Tuning a minibinder against a Lachnospiraceae immunity protein

The starting design was a 68-residue minibinder that laid a loop and its second and third helices across a mostly helical face of the target, an Immunity protein 30 domain-containing protein from Lachnospiraceae.

Target: MNKKELINQLYNLRKLTNQAECEAFENKLSELSEEISIEDIGEVCKIFDDNTKDEEIMFGVIHMIEKLAGYDYLKCIVTHTPLMIEGKDWALTLNKRILNSKKYYPEYIEVIKSLNEKEKAQIIDLLIAVKNDNISRFGEKVDYLLQRC

Starting binder: MRREYRRLLEELLDFFFRFMAGEYDPFDPEYEELRSRFPSRLGKRLFWRIFERYWTGDFDLEEVLEEE

This is the structural model for those sequences.
Amino acid sequence: MNKKELINQLYNLRKLTNQAECEAFENKLSELSEEISIEDIGEVCKIFDDNTKDEEIMFGVIHMIEKLAGYDYLKCIVTHTPLMIEGKDWALTLNKRILNSKKYYPEYIEVIKSLNEKEKAQIIDLLIAVKNDNISRFGEKVDYLLQRC
Amino acid sequence: MRREYRRLLEELLDFFFRFMAGEYDPFDPEYEELRSRFPSRLGKRLFWRIFERYWTGDFDLEEVLEEE
């Protein structure tokens, strides 16, 4: 499956330690972006790695999946990002960007309210980490959301 | 490289200050259109240092103003 192969190749390149890896990553990301869909987001989340040497290039993964923004995208983000292991800081970033969206912040709250108790607890723990990371920027938004969930 | 760096930096900072007036968010179509106007590697790097780090709370104006 060519999407699965592209995602696996991106995962193997994720450390971005030299120019050749960076170029290969960007080329494969461009190729994947032409075929990416909602069902791929969970596997794509595994590409994020807090130890990447090129955060700017890794940010391209965020731009690719955010083109799918909508209800289903938000549901994928809130259910998959709390489970990220190698990219925990990237998990915070994906959710911070939604918290900063006038368009999607209300819908994000509704998506979280619709989750089962296990899923809700997982995203709430992540959101507490977002708040603690920068209380002045995210504290009010997280607190407002937690009051409604 | 200095001339291209300065040209891109001036253009990006102009948009950034208008952007900080509270007009756009990361999912705004205008933001995506703006980002697409800077496809060069240098442009993408500067866009990341200015806009993307702003959204994560990691923005550092001093770092942006330092020439590479």

The binder's loop settled Phe27 among target side chains, while its third helix leaned Trp48 and Glu52 against target Phe59. All structures and outcomes here came from computation, not experiment.

Round 1 tried Arg35→Met in the binder's second helix, where arginine hydrogen-bonded to target His63. Predicted binding dropped far below the starting design's. No reliable pose emerged, perhaps because methionine could not supply that bond.

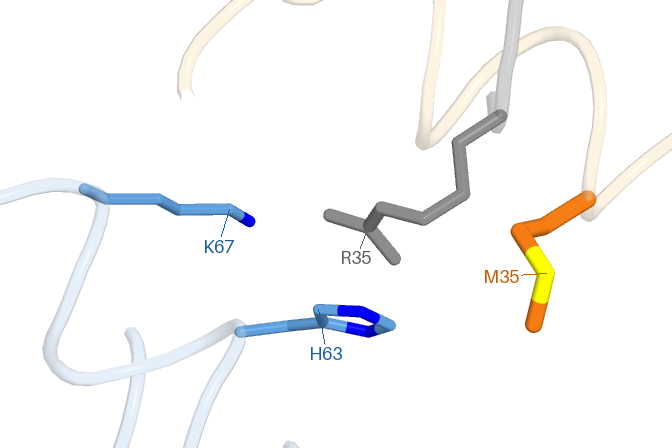
Arg35→Met near target His63 and Lys67, with the old side chain gray, the new one orange and target residues blue. Only one of the repeated predictions is pictured each time, with dashes for its possible hydrogen bonds; a bond that most other predictions lack is treated as absent in the text.

Round 2 tried Phe27→Arg/Glu32→His. Phe27 nestled among target Glu66, Ala69, Tyr73, Ile98, Ser101 and Tyr104, while Glu32 grazed target Lys67. Modelled affinity fell sharply, and placement became uncertain. Burying a charge in that largely hydrophobic pocket was the likeliest problem, though neither substitution was isolated.

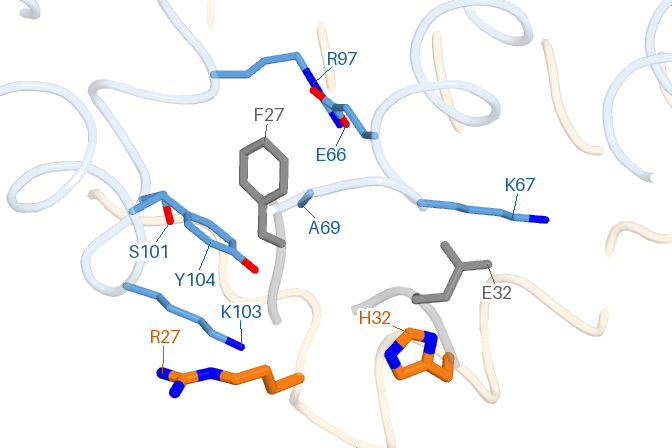
Phe27→Arg/Glu32→His laid onto the earlier pose, near target Glu66, Lys67 and Tyr104.

Round 3 tried Asp25→Tyr, replacing a loop residue hydrogen-bonded to target Ser101 and the Lys102 backbone. The complex was predicted to be much less stable, with no dependable pose. A bulky ring probably fitted this close polar contact poorly.

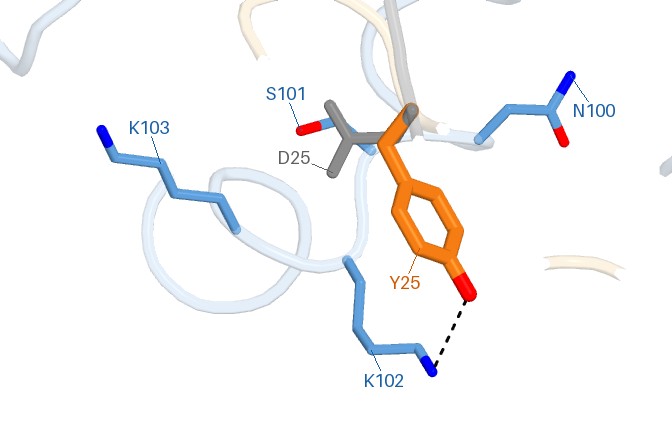
Asp25→Tyr near target Ser101 and Lys102.

Round 4 combined Pro26→Lys/Arg41→Ala/Lys44→Glu. Pro26 rested on target Arg97 and Asn100; Arg41 paired with target Glu26, which Lys44 brushed. Computed binding appeared greatly diminished. The pose was unresolved, but repulsion near target Arg97 and Glu26 may have contributed.

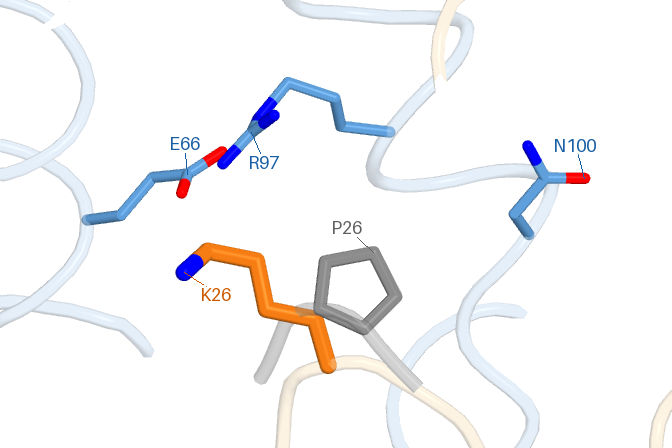
Pro26→Lys near target Arg97 and Asn100.

Round 5 tried Arg45→Ile in the third helix, where arginine formed a salt bridge with target Glu56. Against the parent sequence, meaning the best design so far, predicted binding was weaker. Docking was uncertain, plausibly because isoleucine offered that acid no partner.

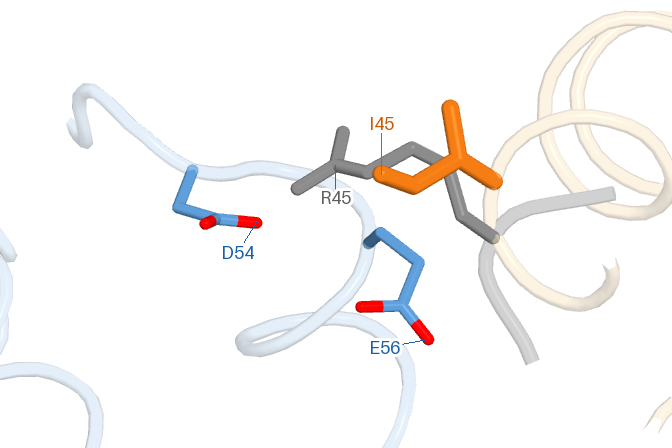
Arg45→Ile near target Asp54 and Glu56.

Round 6 tried Glu52→Pro, where glutamate touched target Phe59 and bonded to His63 and Arg97. The binder was expected to hold far more loosely and found no convincing pose. Proline probably distorted the helix besides removing the polar contacts.

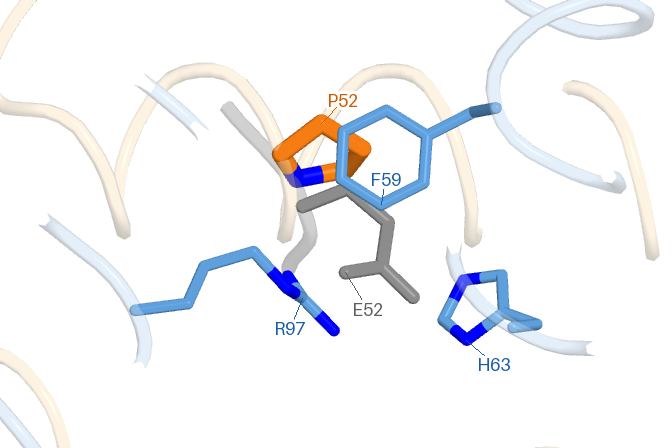
Glu52→Pro near target Phe59, His63 and Arg97.

Round 7 tried Pro26→Val, at the loop's contact with target Arg97 and Asn100. Predicted binding increased, making this the parent sequence. Valine still touched target Arg97, and binder Trp55 gained packing against target Lys96 and Arg97. A more flexible loop may have helped, despite some lost salt bridges.

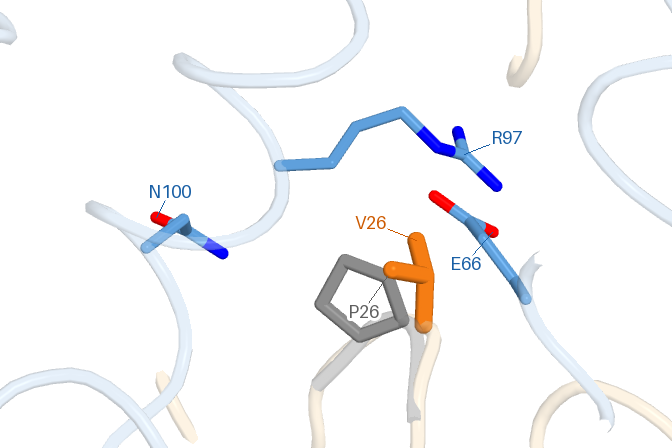
Pro26→Val near target Arg97 and Asn100.

Round 8 tried Trp55→Tyr/Thr56→Leu at the third helix's end. Trp55 lay across target Thr93, Lys96, Arg97 and Asn100; Thr56 now lacked a steady partner. Modelled affinity fell steeply. Tyrosine reached only target Arg97 and Asn100, and leucine merely skimmed Thr93, suggesting poorer packing.

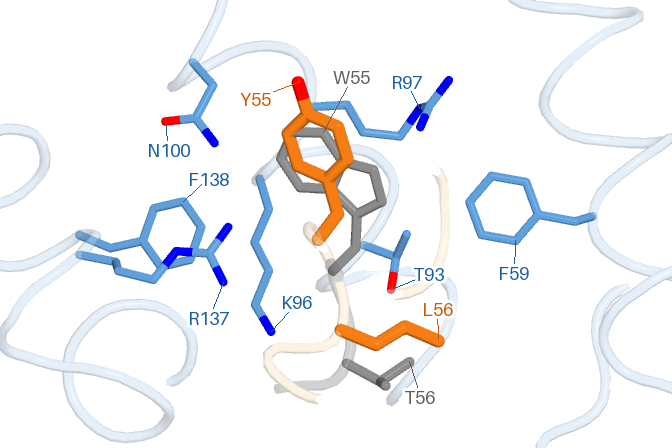
Trp55→Tyr/Thr56→Leu near target Thr93, Lys96, Arg97 and Asn100.

Round 9 combined Glu52→Gln/Tyr54→Val/Trp55→Tyr. Glu52 contacted target Phe59 and His63, Tyr54 target Arg137, and Trp55 the patch around target Arg97. The complex was predicted to be more stable, and all three were kept. In a shifted pose, Gln52 met target Phe59 and Trp90, while the Tyr55 backbone bonded to target Asn100 and Arg137. Credit could not be divided, but tyrosine's presence here cast suspicion on round 8's leucine.

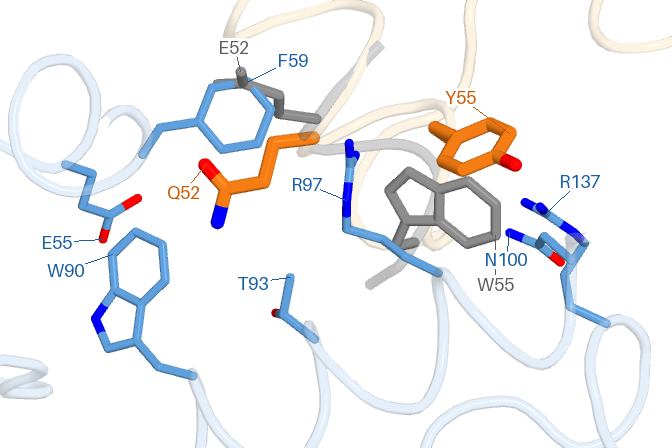
Trp55→Tyr/Glu52→Gln, with the old binder laid onto the new pose, near target Phe59, Trp90 and Asn100.

Round 10 tried Lys44→Ile/Thr56→Leu. Lys44 paired with target Glu26, and Thr56 touched target Lys96. Computed binding appeared much reduced, without a trustworthy pose. Losing either the charge or the hydroxyl could have been responsible.

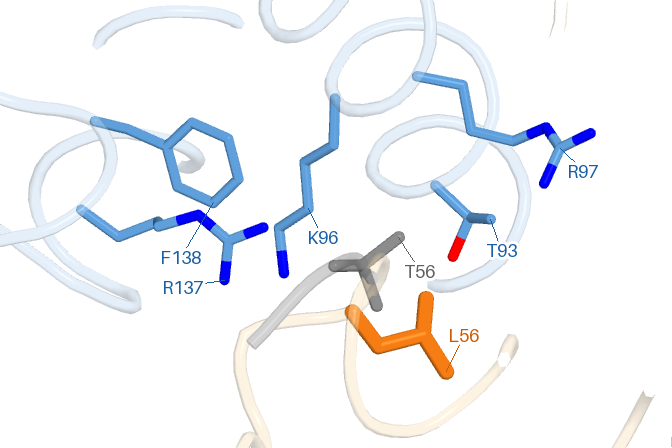
Thr56→Leu near target Thr93, Lys96 and Arg97.

Round 11 revisited Arg35→Met, with arginine now against target His63 and near the similarly charged Lys67. Judged against the parent sequence, predicted binding was far weaker, and placement was unclear. Arginine's contact apparently outweighed any repulsion.

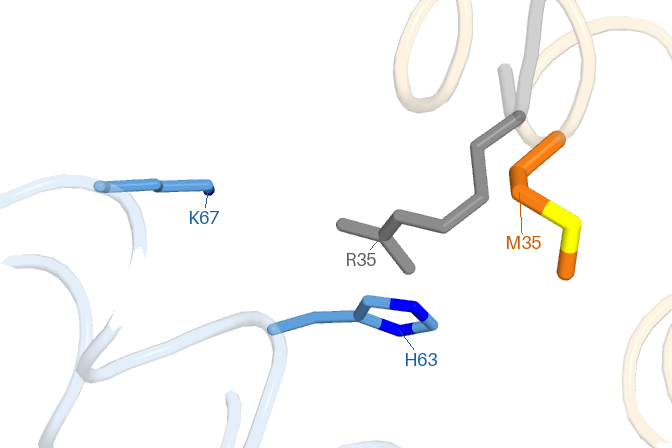
Arg35→Met laid onto the earlier pose, near target His63 and Lys67.

Round 12 tried Trp48→Tyr/Gln52→Asp. Trp48 covered target Glu55, Glu56 and Phe59, and Gln52 touched target Phe59 and Trp90. The binder was expected to hold more tightly, and both were carried forward. Tyr48 preserved the packing and added a hydrogen bond to target Glu55; Asp52 bonded to target His63 and formed a salt bridge with Arg97. Better polar pairing likely explained the gain.

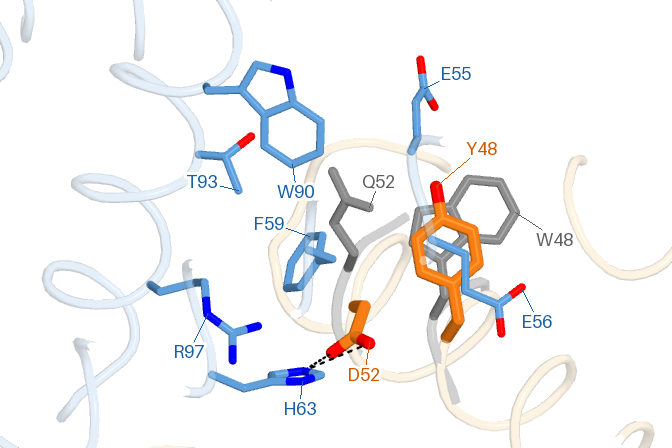
Trp48→Tyr/Gln52→Asp near target Glu55, Phe59, His63 and Arg97.

Round 13 combined Tyr48→Glu/Thr56→Leu/Phe59→Lys. Tyr48 bonded to target Glu55, and Thr56 to target Arg97 and Asn100; the binder's own Phe59 had no lasting contact. Predicted binding decreased greatly. Those hydrogen bonds vanished, and Lys59 found no partner. Placing glutamate beside target Glu55 and Glu56 probably added repulsion.

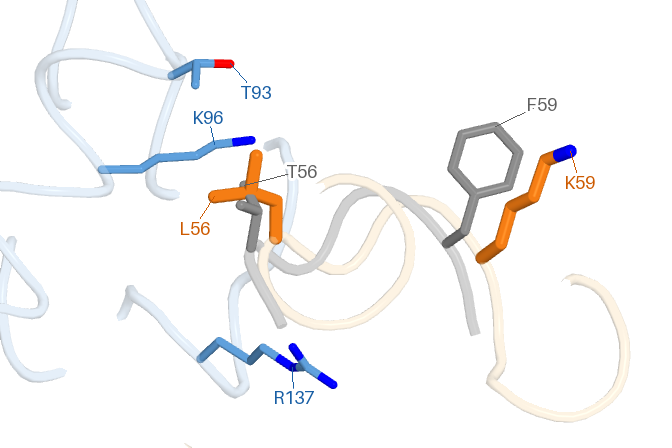
Thr56→Leu/Phe59→Lys, with the old binder laid onto the new pose, near target Thr93, Lys96 and Arg137.

Round 14 tried Asp52→Gln alone, where aspartate linked target His63 and Arg97. Modelled affinity fell. Glutamine bonded to target Thr93 instead, and binder Thr56 lost hold of target Arg97, suggesting that aspartate organized this polar cluster.

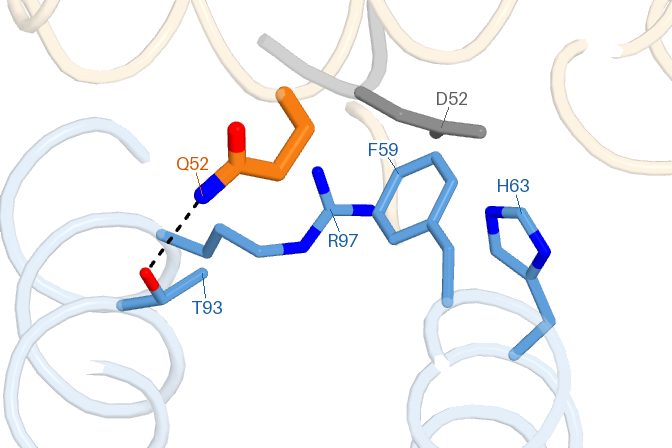
Asp52→Gln near target His63, Thr93 and Arg97.

Round 15 combined Glu32→Pro/Arg45→Tyr/Asp58→Met. Glu32 touched target Lys67, Arg45 grazed target Glu56, and loop residue Asp58 bonded to target Thr93 and Lys96. The predicted complex was far less stable. Pro32 lost contact, the Tyr45 backbone bonded to target Glu56, and Met58 lay against target Phe59 and Thr93. A proline within a helix and the lost salt bridge to Lys96 were both plausible causes.

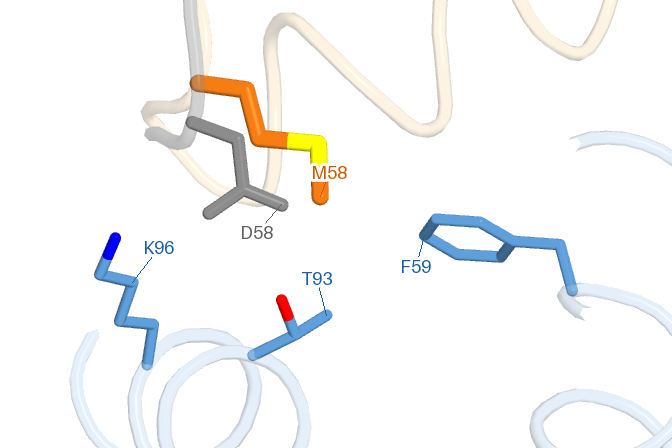
Asp58→Met near target Phe59, Thr93 and Lys96.

Round 16 tried Glu23→Gly, at a loop position with no consistent target contact. Computed binding appeared enhanced, and glycine joined the parent sequence. It made no steady contact either, so local interactions did not explain the gain, although binder Arg41 picked up salt bridges to target Glu26 and Glu56.

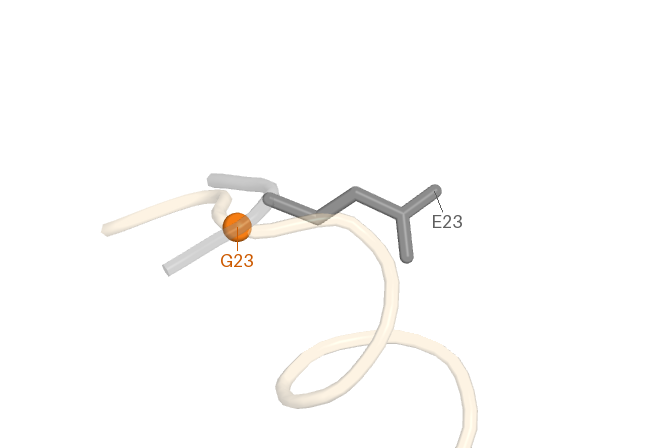
Glu23→Gly, with no target residue close enough to draw.

Round 17 repeated Asp52→Gln, with aspartate still engaging target Phe59, His63 and Arg97. Against the new parent sequence, predicted binding was weaker. Glutamine hydrogen-bonded to both His63 and Arg97 but could not form the salt bridge, suggesting that aspartate's charge, and perhaps its shortness, mattered.

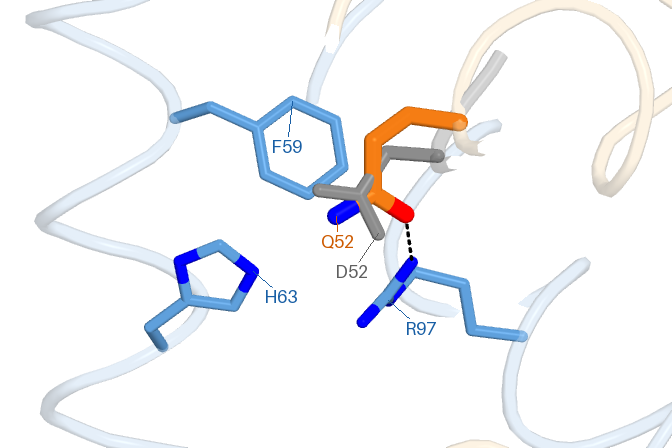
Asp52→Gln near target Phe59, His63 and Arg97.

Round 18 combined Tyr31→Phe/Tyr48→Glu/Thr56→Leu. Tyr31, in the second helix, hydrogen-bonded to target His63 and Arg97, Tyr48 to target Glu55, and Thr56 to target Arg97. The binder was expected to hold much more loosely. No credible pose remained, possibly because every substitution removed a bonding hydroxyl.

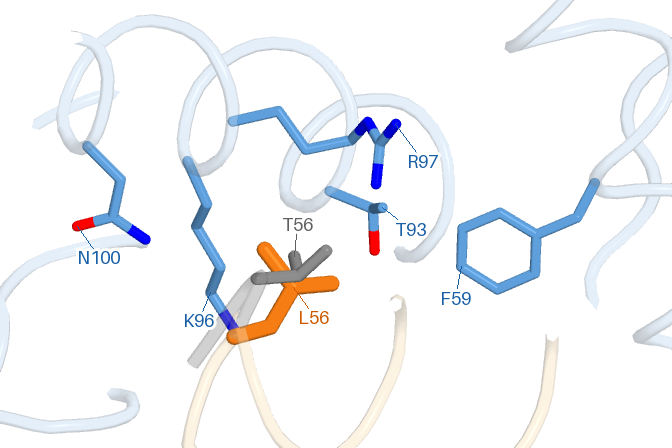
Thr56→Leu near target Thr93, Lys96 and Arg97.

The best design came from round 16. It carried Glu23→Gly/Pro26→Val/Trp48→Tyr/Glu52→Asp/Tyr54→Val/Trp55→Tyr and was predicted to bind far better than the start.

Final binder: MRREYRRLLEELLDFFFRFMAGGYDVFDPEYEELRSRFPSRLGKRLFYRIFDRVYTGDFDLEEVLEEE

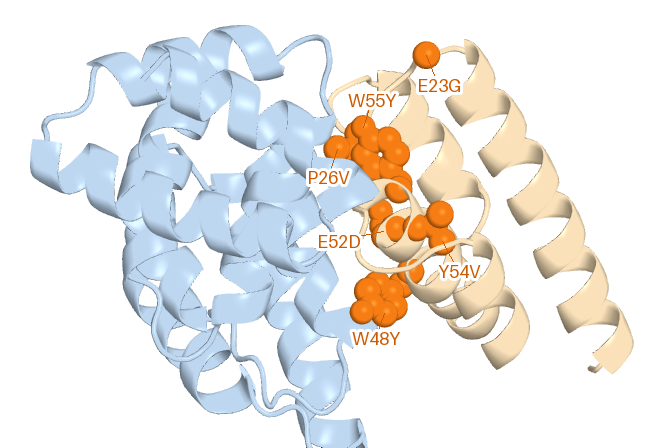
The final complex, with the target pale blue, the binder pale orange and side chains differing from the start as orange spheres.

Overall, the predictions favored aromatic anchors flanking a polar center. Binder Phe27 filled the pocket by target Tyr73, Ile98 and Tyr104, while binder Tyr48 covered target Phe59 and bonded to Glu55. Target His63 and Arg97 were held by a network of binder Tyr31, Arg35, Asp52 and Thr56, with single substitutions directly supporting Arg35 and Asp52. In the binder's loop, the models preferred glycine at 23, a small hydrogen-bonding aspartate at 25 and valine at 26. The best design also kept basic side chains facing target Glu26 and Glu56, and an acid facing target Lys96.

The predictions argued against methionine at binder position 35, tyrosine at 25, isoleucine at 45 and proline at 52. Arginine at 27, glutamate at 48 and leucine at 56 also looked worth avoiding, though each was only tested alongside other substitutions.